Mutations in a minibinder against 5-formyltetrahydrofolate cyclo-ligase

The target is 5-formyltetrahydrofolate cyclo-ligase from Croceimicrobium.

Target sequence: MKVSKQHIRSEILNKLQSLDSHLKEKWDHELQKVLFSFIEDIQPRTIHSFIPMDHEVNHWPVLETLHQKGITIIIPQIAPNRVLKPIIYEGKDQLKQSKWGTWEPLKGELYEQSIDLIICPGLAFDPKGGRLGYGGGYYDRFLKLHPESQTLALCYPFMLQAEIPTEAHDIRIKTILCKP

Starting binder: SKKKIKSMTMKVKDDDGKVKTVTMTREELKELLKNGEFEDVDDDDDDVDDKIFPFKQKIKYKDKNGKTRTIKLYLFLTQLMELYLIFYEVIAAQ

Co-folded model of the target and the binder:
Amino acid sequence: MKVSKQHIRSEILNKLQSLDSHLKEKWDHELQKVLFSFIEDIQPRTIHSFIPMDHEVNHWPVLETLHQKGITIIIPQIAPNRVLKPIIYEGKDQLKQSKWGTWEPLKGELYEQSIDLIICPGLAFDPKGGRLGYGGGYYDRFLKLHPESQTLALCYPFMLQAEIPTEAHDIRIKTILCKP
Amino acid sequence: SKKKIKSMTMKVKDDDGKVKTVTMTREELKELLKNGEFEDVDDDDDDVDDKIFPFKQKIKYKDKNGKTRTIKLYLFLTQLMELYLIFYEVIAAQ
Repeated sequence: MKVSKQHIRSEILNKLQSLDSHLKEKWDHELQKVLFSFIEDIQPRTIHSFIPMDHEVNHWPVLETLHQKGITIIIPQIAPNRVLKPIIYEGKDQLKQSKWGTWEPLKGELYEQSIDLIICPGLAFDPKGGRLGYGGGYYDRFLKLHPESQTLALCYPFMLQAEIPTEAHDIRIKTILCKP
Repeated sequence: SKKKIKSMTMKVKDDDGKVKTVTMTREELKELLKNGEFEDVDDDDDDVDDKIFPFKQKIKYKDKNGKTRTIKLYLFLTQLMELYLIFYEVIAAQ
């Protein structure tokens, strides 16, 4: 029987909900080190990233450090027709938490130029760069607009699957960073 | 331990084509997911604001009379996550 996307999403969300907080902190710190090392290697001037929710990999301390060092950080703002507007991040004081618990910019300047690195969210990934998101199609559309960007995802061990069911035209993530 | 919802109030669009607000109990949601299959949402209807409800889930199911029905659920992220967690319980019980 073919494992559906919804089966995988359900199982991964259950594991995220059940993840021990001490183990999560340990894994987040390890992934922060791996992410920082990768970023030092590629030296991006611009980084687009989601702002992690409580259940997601907490990579934000790395991005905040880079922002304070002058790296341009770009964050998504949801817009109609499954659009993610790229908004320049101006620090935590310029964010507001939505009714739904997601962080959004209070205001922000639209970033309309090339993006060196995109950090992609997801529930599951495979070794060939397959990505399974929440099912809204937002990043699938966004990534098509930025084919030249480096793309990466951060992955707890249980989020790495042998194979993600993907369409032939889906954009693969170029780098999957998992716990060493 | 995380709190389980008792019900979910959401915008839906069924075979009648009208968007309405429905409250489904946890047990009604389990029954829908047990008897249904998720389908891709292939249209961009404008009946419900994407900024408020950015996620759509379409479920094809058999009603009590054996008739095939479709329901489209309009969800924000926390509702979508809860729907998937309820689906996990359905899968685990089989």

All structures and binding effects described here are predictions, not measurements.

The starting binder is the first template, the running best against which mutations are judged. The first trial is Y88K, at a tyrosine on the binder's second helix that lies against the target's helical Ser10, Glu11 and Asn14. The result is a large predicted loss. Lysine keeps only Asn14, and contacts shift elsewhere, suggesting that a broad ring covers this surface better than a thin, flexible chain.

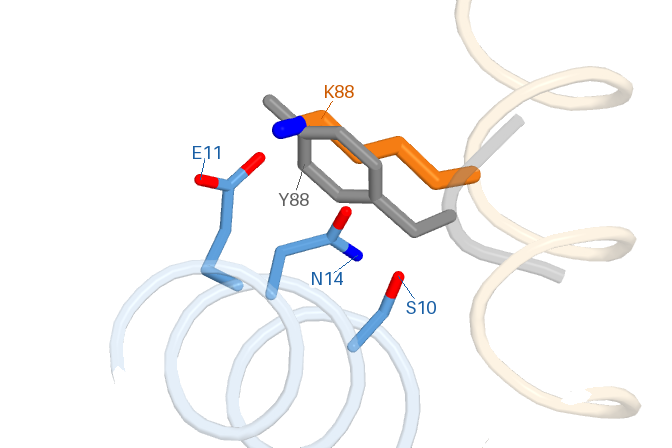
Y88K beside target Ser10, Glu11 and Asn14, with the old side chain gray, the new one orange and target residues blue. Only one of the repeated predictions is pictured each time, with dashes for its possible hydrogen bonds; a bond that most other predictions lack is treated as absent in the text.

L85R/Y88V/I91Y changes that tyrosine and its helix neighbors Leu85, which touches target Leu13, Asn14 and Gln17, and Ile91, which touches target His7. The combination is predicted to be strongly deleterious. No reliable bound arrangement emerges, so contacts cannot explain it, though losing Tyr88 is a plausible contributor.

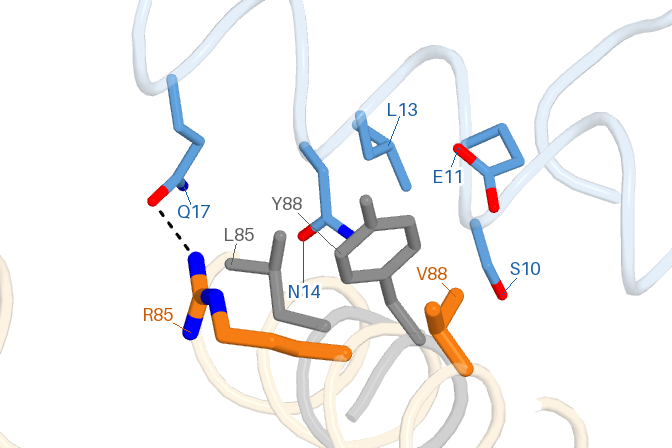
Y88V and L85R with target Ser10, Glu11, Leu13, Asn14 and Gln17.

Q57R replaces a glutamine on the binder's fourth strand that only grazes target Gln6. It is predicted to boost binding and becomes the template. Arg57 hydrogen-bonds to the backbone of target Tyr134, while binder Asp40 gains a hydrogen bond to target Gln6 and a salt bridge to Arg9. These links probably outweigh the cost of placing a positive charge near target Arg9.

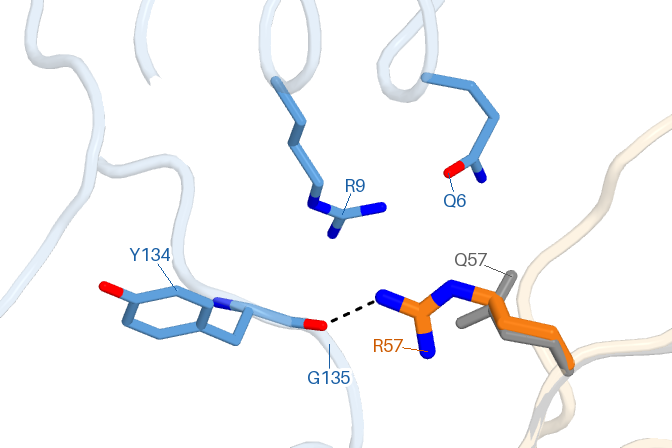
Q57R with target Gln6, Arg9, Tyr134 and Gly135.

R57K/F76M/Y84R alters the new arginine, the loop residue Phe76 resting on target Trp100, and the helical Tyr84, which hydrogen-bonds to target Gln6 and Arg9 and covers Ser10 and Leu13. It is expected to hurt greatly. The binder docks differently, with Lys57 bonding to the backbone of target Lys99 and Arg84 against target Trp100. Repulsion between Arg84 and target Arg9 may disfavor the original pose, but no mutation is isolated here.

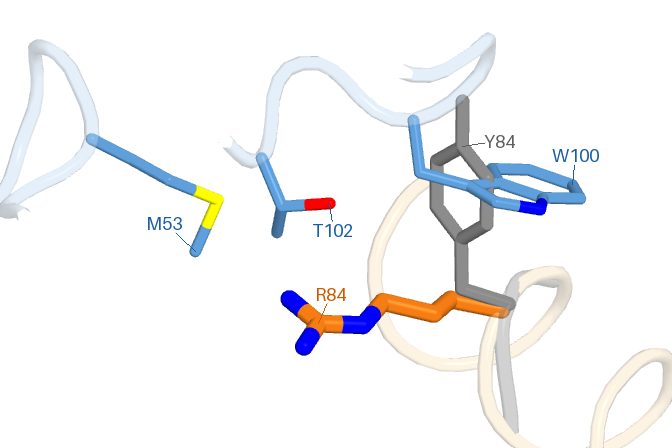
Y84R with target Met53, Trp100 and Thr102, the template overlaid on the variant's pose.

K30Q/D44P/K51R changes Lys30, which has no steady target contact, and two binder loop residues: Asp44, salt-bridged to target Arg82 and Arg141, and Lys51, which brushes target Ile78 and Trp100. The predicted loss is large. Arg51 settles against target Ile78, Ala79 and Pro80, but Pro44 loses the salt bridges and binder Asp43 lets go of target Arg82. Removing an acid from this basic patch while stiffening the loop is the likely cause.

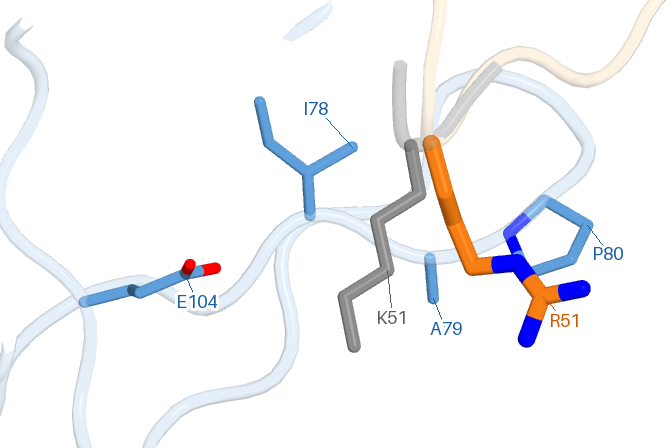
K51R with target Ile78, Ala79, Pro80 and Glu104.

The next trial makes K51R alone, at the same lightly engaged lysine. It is predicted to be neutral. Arginine again lies along target Ile78, Ala79 and Pro80, so added contact need not bring a benefit. This also points to D44P in the previous loss, although K30Q is not excluded.

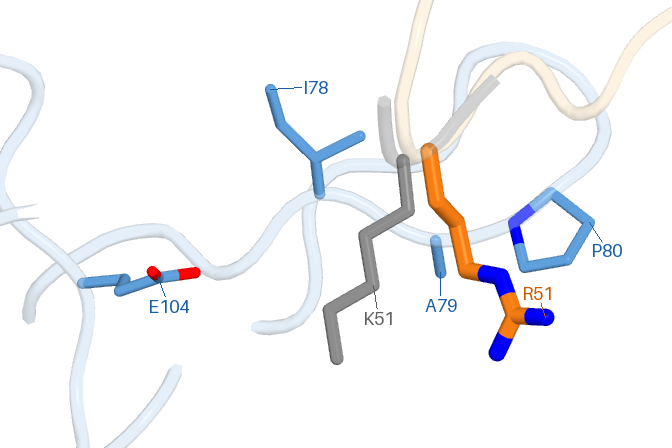
K51R on its own, near target Ile78, Ala79, Pro80 and Glu104.

L85R alone replaces the helical leucine that meets target Leu13, Asn14 and Gln17. Predicted binding is about the same. Arginine retains only Gln17, which suggests that the leucine's wider coverage is dispensable.

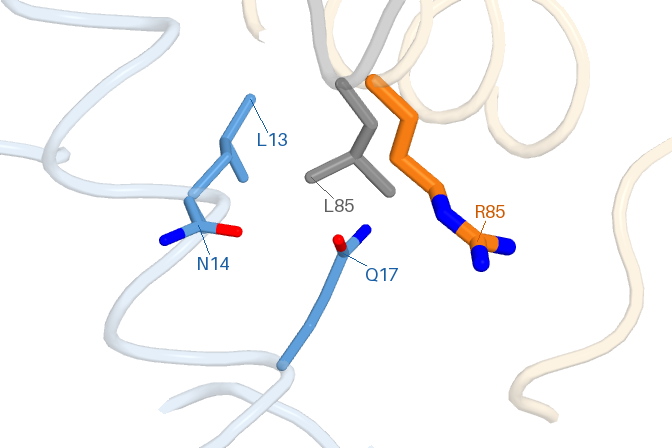
L85R with target Leu13, Asn14 and Gln17.

I52L changes a binder loop residue that leans on target Trp100. It is expected to make little difference. Leucine, similarly sized and hydrophobic, keeps that contact, and the loss of some polar links to target Arg82 and Tyr138 has no evident cost.

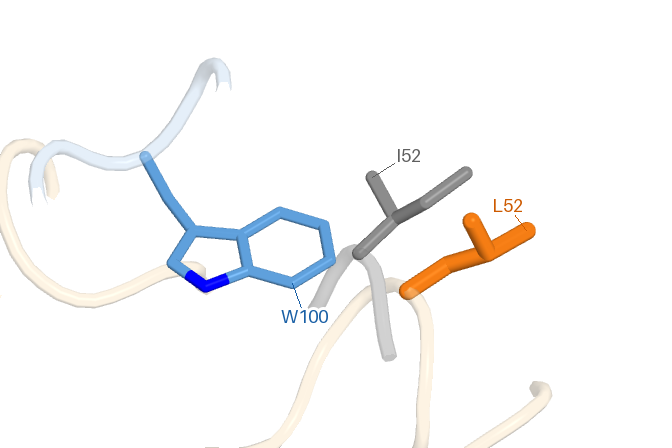
I52L beside target Trp100.

F76M alone replaces the binder phenylalanine that also lies on target Trp100. The mutation is predicted to be neutral. Methionine stays against the indole, so an aromatic partner seems unnecessary, and the earlier change of pose more likely involves R57K or Y84R.

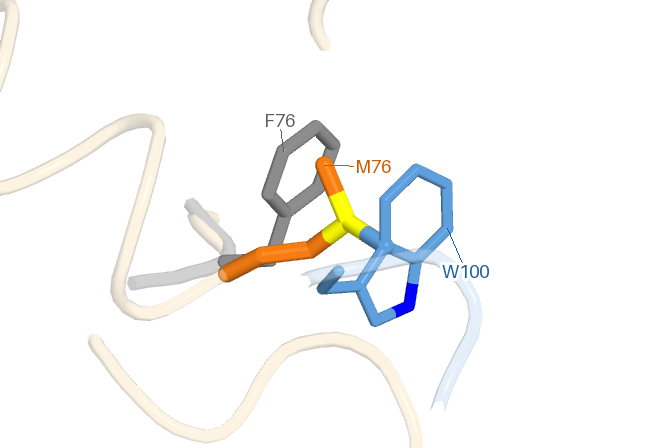
F76M beside target Trp100.

I91A shortens the residue near the end of the binder's second helix that contacts target His7. Neither gain nor loss is predicted. Alanine hardly reaches the histidine, implying that this edge contact contributes little.

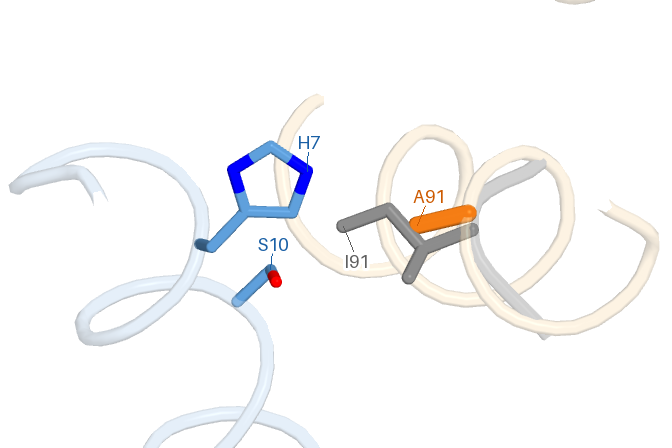
I91A with target His7 and Ser10.

F55N/R57F/Y88N changes the strand residues Phe55 and Arg57, which both engage target Tyr134, and Tyr88, which in this template also hydrogen-bonds to target Asn14. It is predicted to diminish binding. Asn55 and Phe57 only skim the target, and Asn88 reaches target Ser10 and Asn14 but not Glu11. Phenylalanine cannot supply arginine's hydrogen bond and the asparagines cover less surface, so any of the three could contribute.

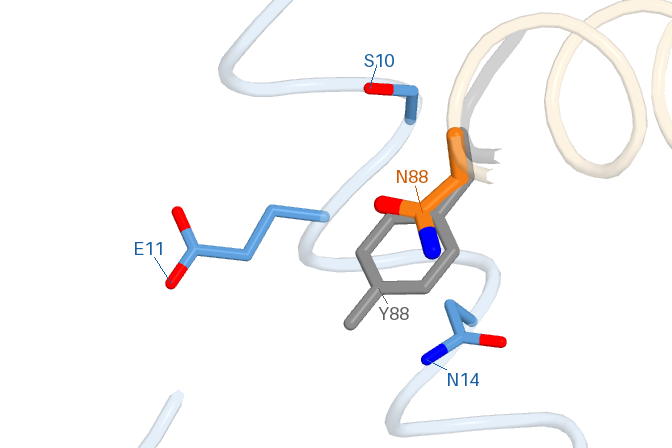
Y88N with target Ser10, Glu11 and Asn14.

F76K/F87M/Y88Q replaces three binder aromatics: Phe76 on target Trp100, the helical Phe87 on target Gln6, His7 and Ser10, and Tyr88 on target Ser10, Glu11 and Asn14. The outcome is a predicted loss. Lys76 still meets the tryptophan, Met87 loses target His7, and Gln88 hydrogen-bonds to target Ser10 and the Glu11 backbone. Polar bonds may be a poor substitute for the tyrosine ring, though the other mutations could share responsibility.

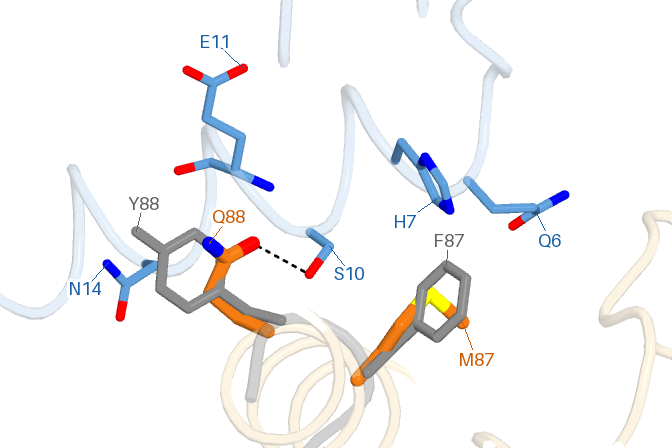
Y88Q and F87M with target Gln6, His7, Ser10, Glu11 and Asn14.

F38Q/P54L/Y84Q changes the strand residue Phe38 against target Gln6, the loop residue Pro54 against target Ile78 and Tyr138, and Tyr84, bonded to target Gln6 and Arg9. Together they are predicted to be neutral. Gln38 and Leu54 keep their packing partners, and Gln84 still bonds to target Gln6 and touches Arg9 and Leu13. An uncharged polar residue apparently does part of the tyrosine's job, perhaps helped by new contacts from binder Asp50 and Phe55.

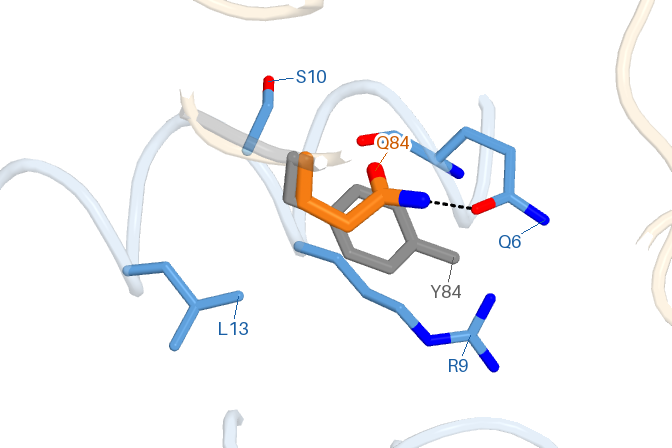
Y84Q with target Gln6, Arg9, Ser10 and Leu13.

D40Y replaces the aspartate on the binder's third strand that hydrogen-bonds to target Gln6 and pairs with Arg9. It is expected to hurt. Tyrosine instead rests on target Gly135, and binder Tyr84 loses its own bond to target Arg9. The negative charge probably matters here, where it can offset the closeness of target Arg9 and binder Arg57.

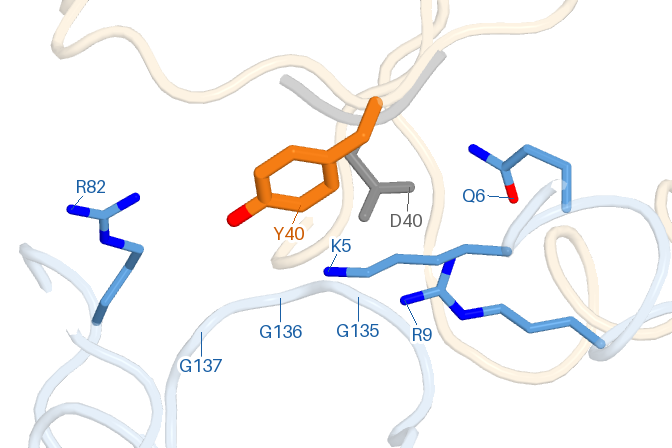
D40Y with target residues including Lys5, Gln6, Arg9 and Gly135.

E39G/F76V/M81I alters the strand residue Glu39, which grazes target Gln6, Phe76 on target Trp100, and the helical Met81 against target Leu13 and His55. Predicted binding is essentially unchanged. Val76 keeps the tryptophan contact and Ile81 keeps target Leu13 but not His55, so compact branched side chains seem adequate at both sites.

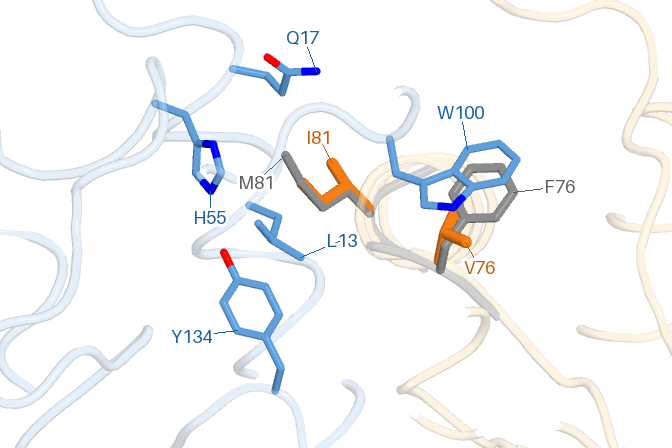
M81I and F76V with target Leu13, Gln17, His55, Trp100 and Tyr134.

I52E/F76P/M81I changes Ile52 and Phe76, both against target Trp100, along with Met81 beside target Leu13 and His55. It is predicted to be beneficial and becomes the template. Glu52 forms a salt bridge with target Lys99, and its backbone hydrogen-bonds to Trp100. Binder Pro76 and Thr78 lie against that tryptophan, and Ile81 touches target Leu13 and Tyr134. The charge pair is an appealing explanation, possibly with proline steadying the loop, but neither mutation is tested alone.

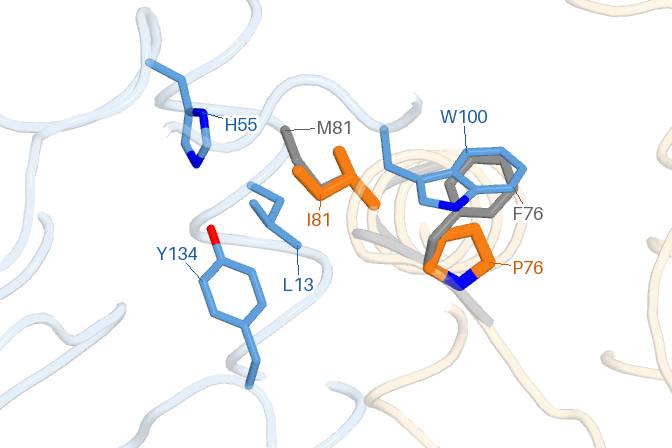
M81I and F76P with target Leu13, His55, Trp100 and Tyr134.

D40E/L80R/Y84Q changes Asp40 and Tyr84, which both hold target Gln6 and Arg9, and the helical Leu80 against target Tyr134. A large loss is predicted. The binder cannot be placed with confidence, leaving no contacts to interpret. Since Y84Q is tolerated in an earlier combination, suspicion falls on the charge at hydrophobic position 80, or on disturbing both partners of target Arg9 at once.

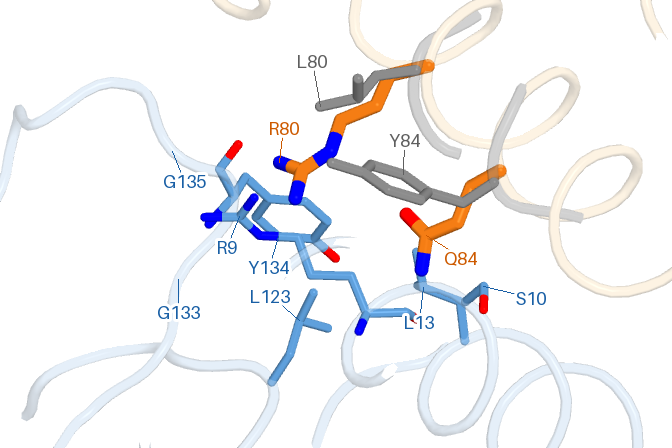
Y84Q and L80R overlaid on the template's pose, near target Arg9, Ser10, Leu13 and Tyr134.

The best design carries I52E/Q57R/F76P/M81I. It shows a large predicted gain over the start, with a confidently modelled interface.

Final binder: SKKKIKSMTMKVKDDDGKVKTVTMTREELKELLKNGEFEDVDDDDDDVDDKEFPFKRKIKYKDKNGKTRTIKLYLPLTQLIELYLIFYEVIAAQ

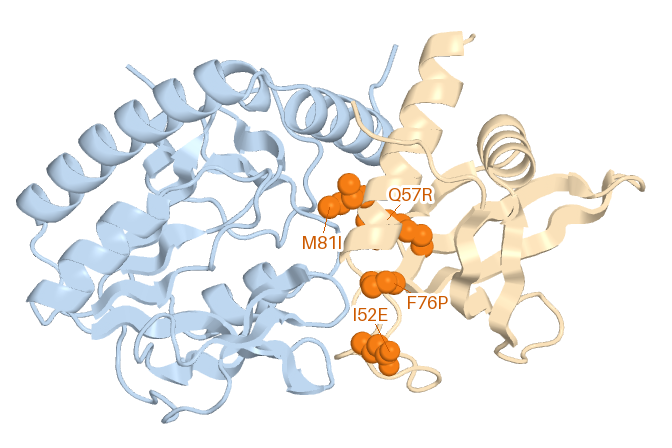
The final complex, with the target pale blue, the binder pale orange and the mutated side chains as orange spheres.

The predictions favor a binder helix that covers the target from Gln6 to Gln17. Tyrosine is preferred at binder position 88, since every variant replacing it fares worse, although only lysine is tested alone. Position 84 suits an uncharged hydrogen-bonding residue, and hydrophobic residues at 77, 80 and 81 meet target Tyr134. Around this core, the favored polar anchors are binder Arg57 reaching the target's Tyr134 backbone, and acids facing basic target residues: Asp40 for Arg9, Asp44 for Arg82 and Arg141, and Glu52 for Lys99, this last in company with Pro76 against target Trp100.

Binder positions 51, 76, 85 and 91 each tolerate a substitution. The predictions argue against removing the Tyr88 ring or the Asp40 charge and, on evidence from combined mutations only, against proline at 44, replacing Arg57, or putting arginine at 80 or 84.